# Nanobody substitutions against a DUF4286 protein

The target is a DUF4286 domain-containing protein from Flavobacteriales.

Target sequence: MKYGQIFSYRLEFNSKEEYMEKWVKPYAEPIAKVSGLISKVWMSNHEDLYSSFYLWETKEDLDNFMNSPIVAELAQLPFVKDLNIVSIPVVNEASEITRGI

Starting nanobody, numbered sequentially rather than by an antibody scheme: QVQLQESGGGLVQAGGSLRLSCAASGRNFSIIVRGWFRQAPGKEREFVAAVIFKSGETYNADSVKGRFTISRDNAKNTVSLQMNSLKPEDTAVYYCAALIEDLDTGIARYYWGQGTQVTVSS

Folding the sequences together gives this model.
Amino acid sequence: MKYGQIFSYRLEFNSKEEYMEKWVKPYAEPIAKVSGLISKVWMSNHEDLYSSFYLWETKEDLDNFMNSPIVAELAQLPFVKDLNIVSIPVVNEASEITRGI
Amino acid sequence: QVQLQESGGGLVQAGGSLRLSCAASGRNFSIIVRGWFRQAPGKEREFVAAVIFKSGETYNADSVKGRFTISRDNAKNTVSLQMNSLKPEDTAVYYCAALIEDLDTGIARYYWGQGTQVTVSS
Repeated sequence: MKYGQIFSYRLEFNSKEEYMEKWVKPYAEPIAKVSGLISKVWMSNHEDLYSSFYLWETKEDLDNFMNSPIVAELAQLPFVKDLNIVSIPVVNEASEITRGI
Repeated sequence: QVQLQESGGGLVQAGGSLRLSCAASGRNFSIIVRGWFRQAPGKEREFVAAVIFKSGETYNADSVKGRFTISRDNAKNTVSLQMNSLKPEDTAVYYCAALIEDLDTGIARYYWGQGTQVTVSS
């Protein structure tokens, strides 16, 4: 069963340049290599709204990611605040209609 | 609701040792990552140490490597920080923090304790 996952957080910098340098560059390639990740959409207004949507092949793939060194590092970064992570099963039939899977 | 409670802080002479503990309480939760941060007066909060609860893998800030050791007790949902060879610059409020999943909702959040004071006299 595919799973959706939403990360919501704040970053203690307010520029796209720092977002790209301190957040995207260190983590995008490692995350792209995670087994079972179908896609990730990075979302930010570069001020006070930061979020990401992940689509996972299985709950097990999502759980392995949550227990990975990547998440451990993200959770301890001094500039990441108020991290909130929601994991929700995908509604396959509806998502296929709208090309979400 | 999950709560984190630190203990073990206090006053100690330079060169001494302290052991901090952090207990998680609440219902139906799973700990993913737990760690320690500290904040000295007039300074930003800084990372000290963390452990991945499932694997036991640990991470330490360079400023405390060789002196501080984080350890876990999965059965008791506790994490401890053994602090050796303490220096006056280790004086700070020490915070337990954890990424915790609520098993009823499947929501993981980052939780903070109230902090415990560590004072190292010269």

Every structure and outcome here is a computed prediction, and no binding has been measured.

## The CDR3 loop

Q: What does p.Gly106Thr, in the binder's CDR3, do in the first trial?

A: It scores about level with the starting design and is not kept. Threonine restricts the backbone more than glycine, but neither version settles into a reliable position on the target, so there are no contacts to compare.

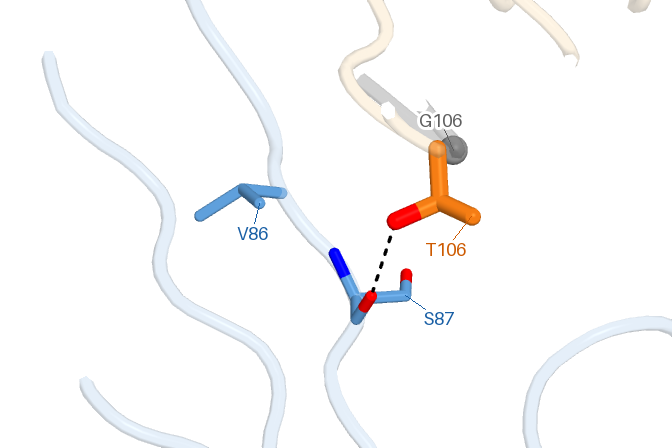
The p.Gly106Thr substitution with target Val86 and Ser87; close-ups show the old side chain in gray, the new in orange and target residues in blue. Dashes in these pictures mark polar contacts in a single prediction; the text follows the consensus of the predictions, so the two can differ.

Q: And p.Arg109Phe, which trades a positive charge for an aromatic ring in the same loop?

A: This comes out behind the start in the prediction and is dropped. The placement is uncertain before and after, so contacts cannot explain the loss.

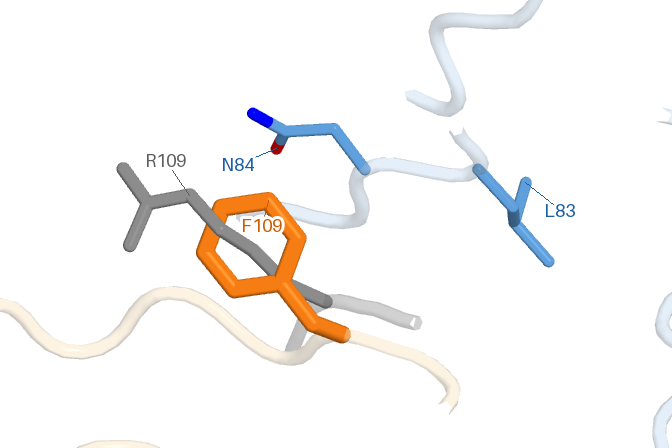
The p.Arg109Phe substitution with target Leu83 and Asn84.

Q: What if p.Tyr110Gly removes the next side chain entirely?

A: The prediction is roughly a tie, and the start remains the best design so far. Binder Gly110 makes a backbone-to-backbone hydrogen bond with target Leu83 where there was no dependable placement before, but this brings no clear advantage.

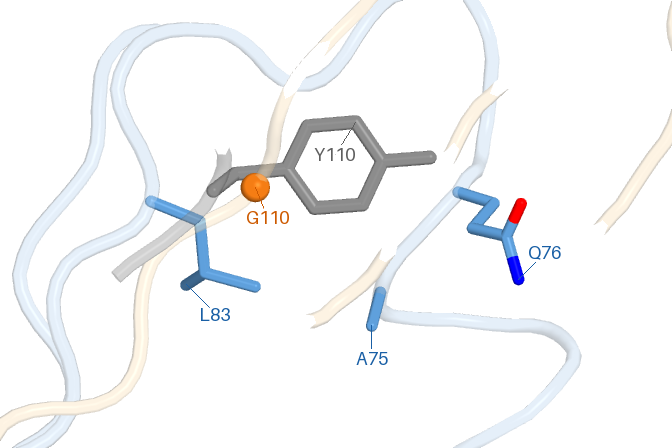
The p.Tyr110Gly substitution with target Ala75, Gln76 and Leu83.

## CDR2 and CDR3

Q: How does p.Tyr59Leu, in the binder's CDR2, compare with the start?

A: It comes out far ahead in the prediction and becomes the best design so far. The previously ill-defined complex now has binder Leu59 resting against Ala72 and Glu73 on a target helix. Alanine offers a small nonpolar surface, as does the carbon stem of glutamate, and a compact leucine plausibly fits these better than a long tyrosine.

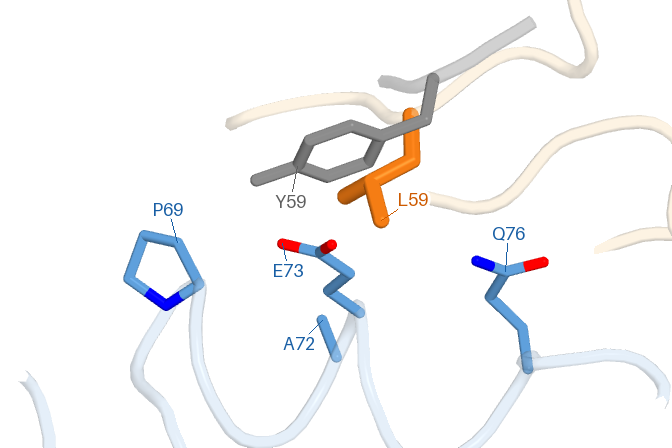
The p.Tyr59Leu substitution with target Pro69, Ala72, Glu73 and Gln76.

Q: With that leucine in place, what follows from p.Leu59Gln plus p.Tyr110Ser?

A: The pair scores far below the best design so far and is discarded. Binder Leu59 had covered target Ala72 and Glu73, while binder Tyr110 lay against target Ala75 and hydrogen-bonded to its backbone. With glutamine and serine, the model no longer places the binder with confidence. Both substitutions remove nonpolar surface, and either could be responsible.

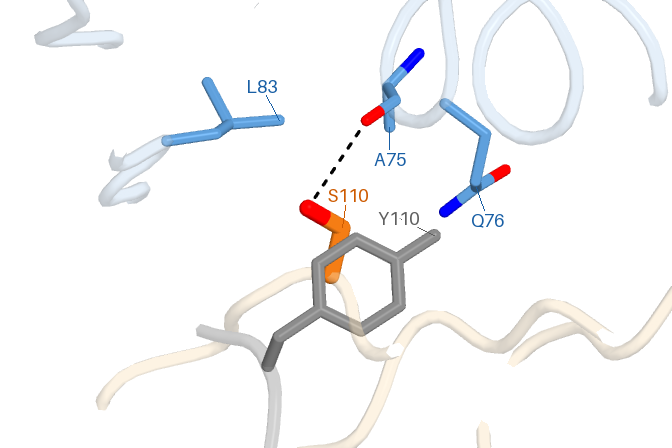
The p.Tyr110Ser substitution with target Ala75, Gln76 and Leu83.

Q: What does p.Tyr110Ala do on its own?

A: It falls behind in the prediction, so tyrosine stays. Alanine only grazes target Ala75 and Leu83, giving up both the packing and the hydrogen bond. Binder Leu99 and Ile107 gain packing on target Ile85 and Val86, and binder Glu101 leaves the like-charged target Asp63, but binder Gly106 loses its backbone bond to target Ser87. Removing the tyrosine makes little difference in the poorly placed start, so its value seems to depend on the binder being seated.

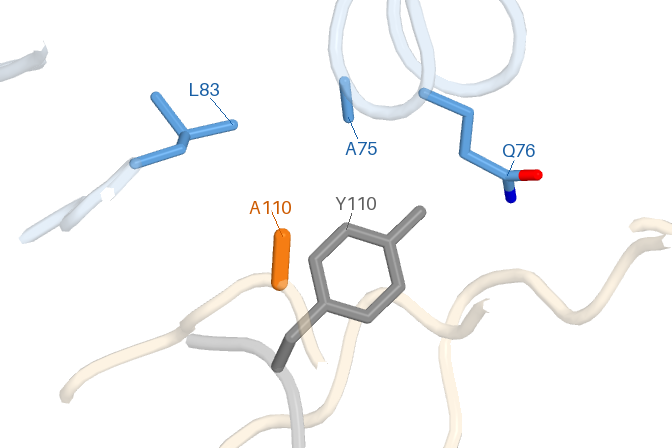
The p.Tyr110Ala substitution with target Ala75, Gln76 and Leu83.

Q: How do the CDR3 neighbours p.Gly106Asn and p.Ile107Val fare together?

A: They score above the best design so far, and both are carried forward. Binder Asn106 retains glycine's backbone bond to target Ser87. Binder Val107 packs against target Val86, whereas isoleucine only skimmed the target strand from Asn84 to Val86. Elsewhere, binder Ile32 and Glu57 lose packing on target Asn67 and Pro69, and binder Glu101 moves away from target Asp63. A closer fit to the strand or reduced repulsion may help, but the credit cannot be divided between the substitutions.

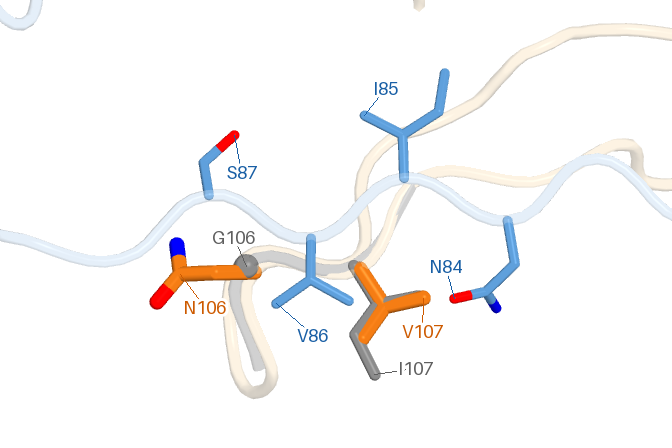
The p.Gly106Asn and p.Ile107Val substitutions with target Asn84, Ile85, Val86 and Ser87.

Q: What happens with p.Glu57Leu in CDR2 and p.Tyr110Glu in CDR3?

A: This trial comes out far behind in the prediction, and neither is kept. The binder shifts on the target. Its position 57, once in light contact with target Pro69, has no consistent partner, and its Glu110 lies against target Asn64 and Ser68 instead of Ala75. Binder Glu44 also leaves the like-charged target Glu12. A charged glutamate is probably a poor replacement for a ring on a nonpolar patch, though the leucine may share the blame.

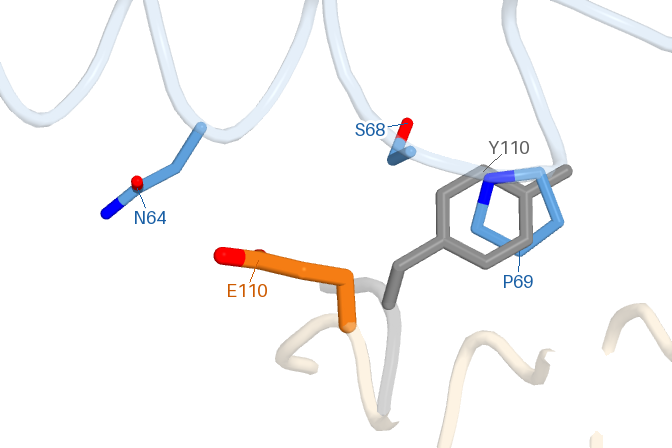
The p.Tyr110Glu substitution with target Asn64, Ser68 and Pro69, the old binder overlaid on the new pose.

Q: Suppose p.Asn106Gly restores glycine while p.Tyr110Phe removes a hydroxyl?

A: The result scores far below the best design so far and is set aside. Binder Phe110 still covers target Ala75 but cannot hydrogen-bond to it, and binder Gly106 lacks the bond to target Ser87. Binder Leu59 also loses target Glu73, although binder Leu99 gains target Ile85 and binder Glu44 leaves target Glu12. The hydroxyl may matter, but this trial does not isolate it. Glycine makes the Ser87 bond in an earlier design, so that loss probably depends on its surroundings.

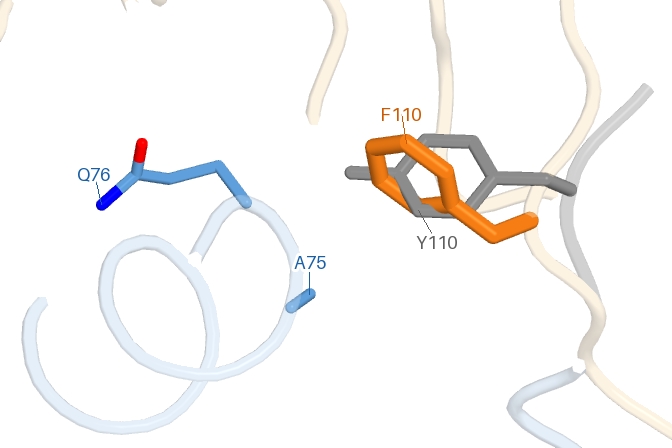
The p.Tyr110Phe substitution with target Ala75 and Gln76.

Q: What about adding a hydroxyl to CDR3 with p.Ala108Ser?

A: The two versions score about the same, and alanine stays. Both form a backbone-to-backbone hydrogen bond with target Ile85. Such a bond uses no side-chain atoms, which may be why either small residue serves.

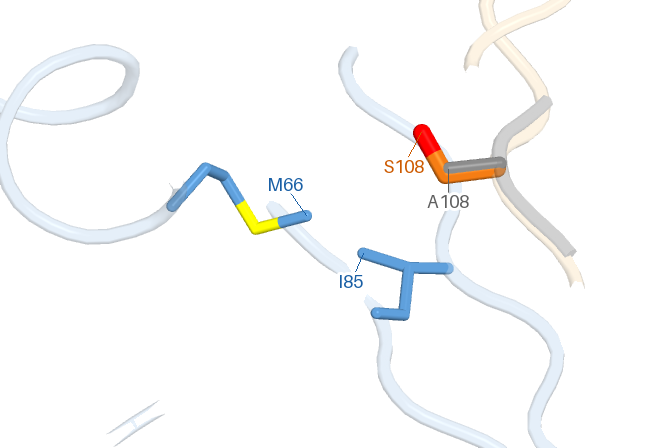
The p.Ala108Ser substitution with target Met66 and Ile85.

## The CDR2 side

Q: How does p.Ile52Leu, a swap between isomers, turn out?

A: Leucine comes out far behind in the prediction and is rejected. Binder Ile52 nestles against target Asn67, Pro69 and Ala72, whereas the leucine version has no reliable placement. The two are similarly hydrophobic, but isoleucine branches closer to the backbone, so shape is the likely explanation.

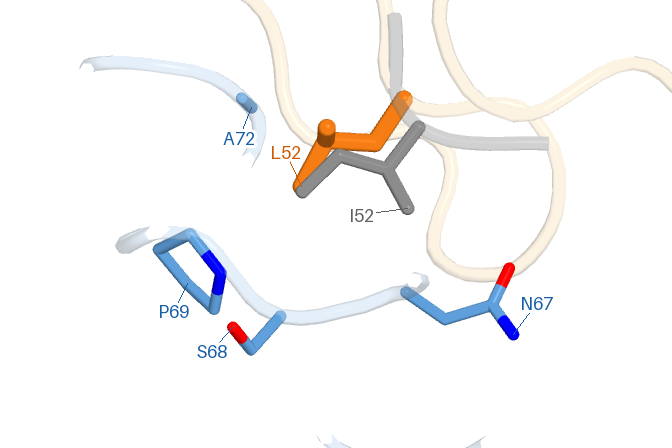
The p.Ile52Leu substitution with target Asn67, Ser68, Pro69 and Ala72.

Q: And p.Ile52Thr combined with p.Leu59Phe?

A: Together they score far below the best design so far and are dropped. The placement becomes uncertain, leaving none of the old contacts with target Asn67, Pro69, Ala72 and Glu73 established. Threonine branches like isoleucine but is smaller and polar, while phenylalanine is bulkier than leucine. Either mismatch could account for the result.

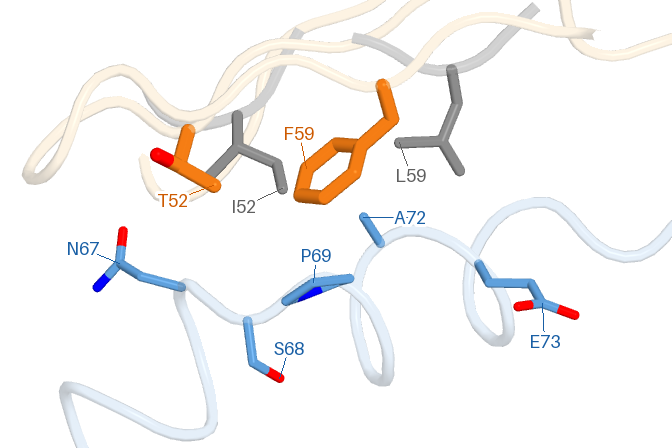
The p.Ile52Thr and p.Leu59Phe substitutions with target Asn67, Ser68, Pro69, Ala72 and Glu73.

Q: Now that CDR3 has changed, what does the reversion p.Leu59Tyr do?

A: It lands far behind in the prediction, so leucine remains. Binder Tyr59 merely brushes target Pro69 instead of packing against target Ala72 and Glu73, and binder Ile52 loses its own hold on target Pro69. The ring appears to disturb the fit of a neighbour as well as its own.

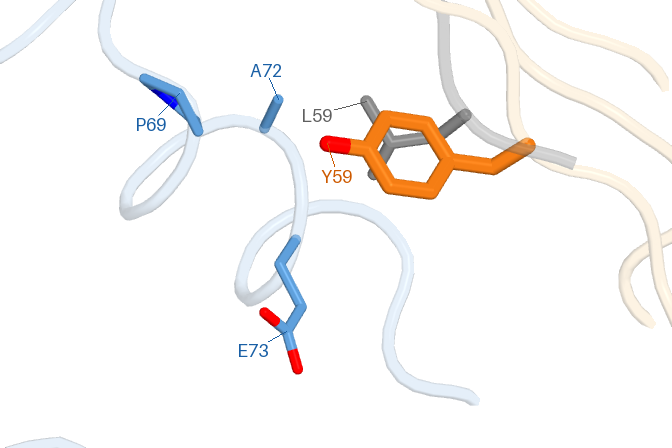
The p.Leu59Tyr substitution with target Pro69, Ala72 and Glu73.

## CDR3 and CDR1

Q: What comes of shortening a CDR3 side chain with p.Arg109Ser?

A: Serine scores below arginine and is not adopted. Binder Arg109 has only slight contact with target Leu83, and serine with target Leu83 and Asn84. Binder Ile32 and Leu99 even gain packing on target Asn67 and Ile85, while binder Glu44 leaves target Glu12. These contacts do not explain the decline.

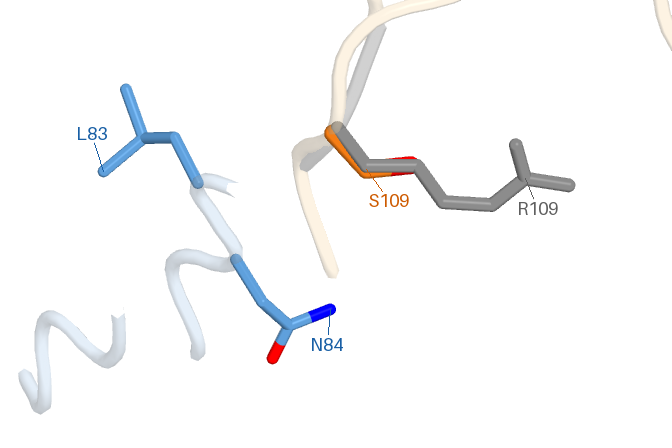
The p.Arg109Ser substitution with target Leu83 and Asn84.

Q: How does p.Asn106Gly fare when its partner is p.Tyr110Met?

A: The pair comes out behind in the prediction and is not kept. Binder Gly106 again lacks the bond to target Ser87, and binder Leu99 again gains target Ile85. Binder Met110 only skims target Ala75 and Leu83, so a flexible nonpolar chain reproduces neither of tyrosine's interactions here. Each substitution's share of the loss is unknown.

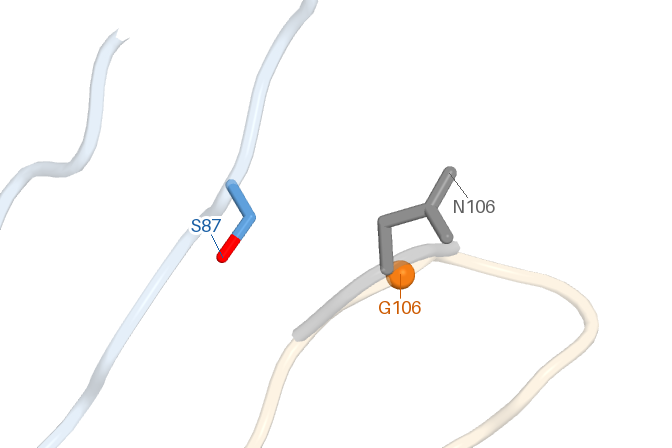
The p.Asn106Gly substitution with target Ser87.

Q: What about p.Val107Ile with p.Tyr110Arg?

A: This combination scores below the best design so far, which stays unchanged. Binder Ile107 packs against target Val86 just as valine does. Binder Arg110 hydrogen-bonds to the backbone of target Ala75 and Val80 but gives up the packing on Ala75, and binder Leu59 loses target Glu73. The lost packing may outweigh the added bond, though isoleucine could also contribute.

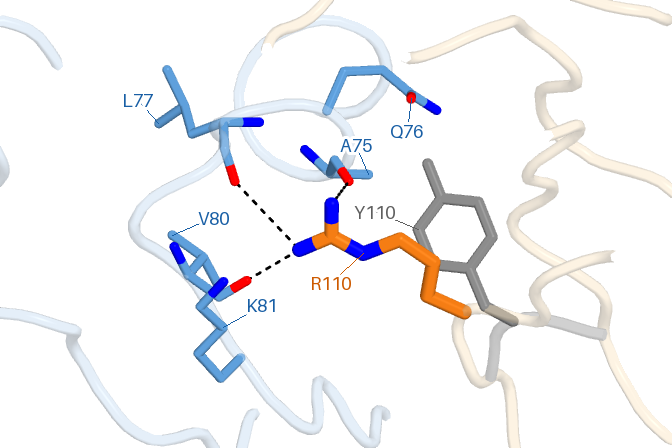
The p.Tyr110Arg substitution with target Ala75, Gln76, Leu77, Val80 and Lys81.

Q: Turning to the binder's CDR1, what does p.Val33Leu do?

A: It comes out ahead in the prediction and becomes the best design so far. Both side chains rest on target Ala72, so the partner is unchanged. Leucine's extra reach may fill the space over this small residue more fully, though the contacts alone do not show why it scores higher.

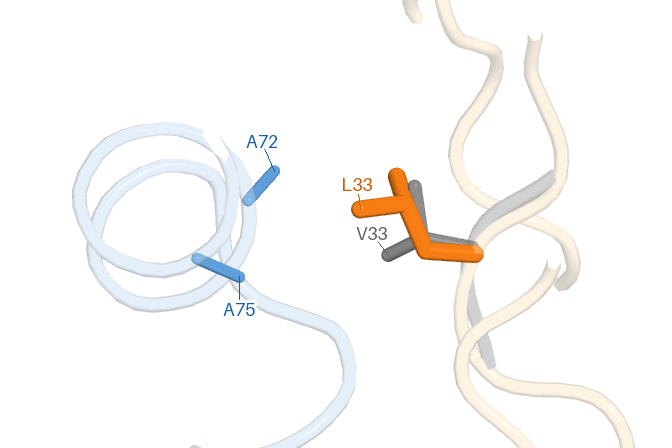
The p.Val33Leu substitution with target Ala72 and Ala75.

Q: On this background, what does p.Tyr110Arg do alone?

A: Arginine scores below tyrosine and is discarded. It preserves the hydrogen bond to the backbone of target Ala75 but loses the packing there. Binder Phe37 and Val107 gain contact with target Gln76 and Val86, without making up the difference. This suggests that tyrosine's ring contributes something the hydrogen bond cannot replace.

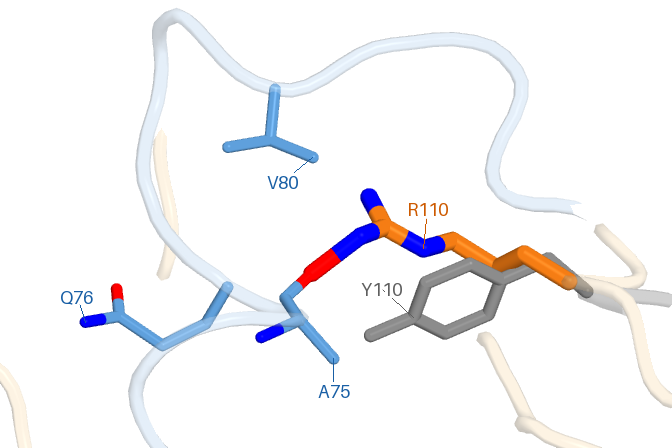
The p.Tyr110Arg substitution with target Ala75, Gln76 and Val80.

Q: How do p.Ile32Phe in CDR1 and p.Asn106Val in CDR3 compare with the best design so far?

A: They come out about even in the prediction and are not adopted. Binder Phe32 lies against target Met66, as isoleucine does. Binder Val106 loses the bond to target Ser87 and only grazes the target from Ile85 to Ile88. That bond may be dispensable, or the phenylalanine may offset its loss.

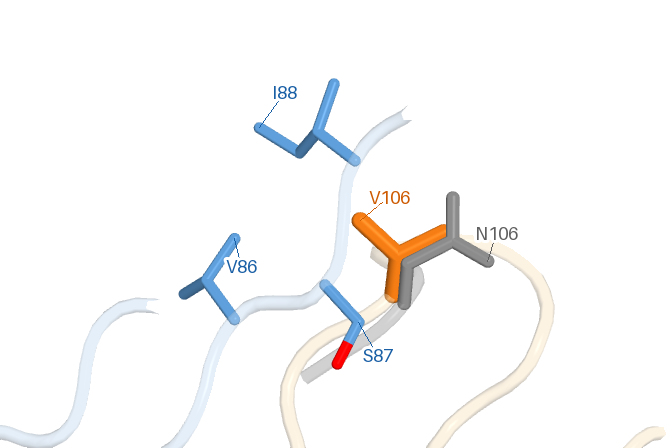
The p.Asn106Val substitution with target Val86, Ser87 and Ile88.

## The whole interface

The best design overall carries p.Val33Leu, p.Tyr59Leu, p.Gly106Asn and p.Ile107Val. It scores far above the start, and its interface is predicted with confidence.

Final sequence: QVQLQESGGGLVQAGGSLRLSCAASGRNFSIILRGWFRQAPGKEREFVAAVIFKSGETLNADSVKGRFTISRDNAKNTVSLQMNSLKPEDTAVYYCAALIEDLDTNVARYYWGQGTQVTVSS

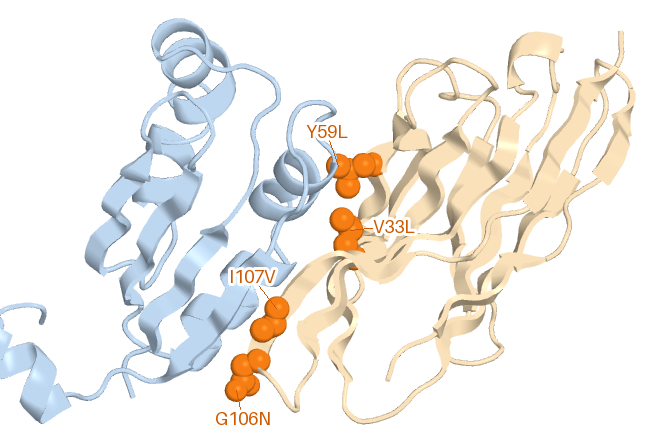
The final complex, with the target in pale blue, the binder in pale orange and side chains that differ from the start as orange spheres.

The predictions favor closely fitted aliphatic side chains on the target's helical surface: binder Leu33 on target Ala72, binder Ile52 on target Asn67, Pro69 and Ala72, and binder Leu59 on target Ala72 and Glu73. Binder Ile32, Phe47 and Lys54 add packing on target Met66, Gln76 and Asn67, respectively. At binder position 110 they favor tyrosine, which both covers target Ala75 and hydrogen-bonds to its backbone.

Along the target strand, the modelled hold uses the main chain, from binder Asn106 to target Ser87 and from binder Ala108 to target Ile85, with serine equally acceptable at 108. Asn106 and Val107 are favored as a pair, although the valine's packing on target Val86 comes and goes. Arginine is preferred at binder position 109 for reasons the contacts leave open.

The predictions argue against leucine at binder position 52, tyrosine at 59, and alanine or arginine at 110 once the binder is seated. Binder Glu44 and Glu101 remain near the like-charged target Glu12 and Asp63, but no trial substitutes them, so any benefit from removing those charges is untested.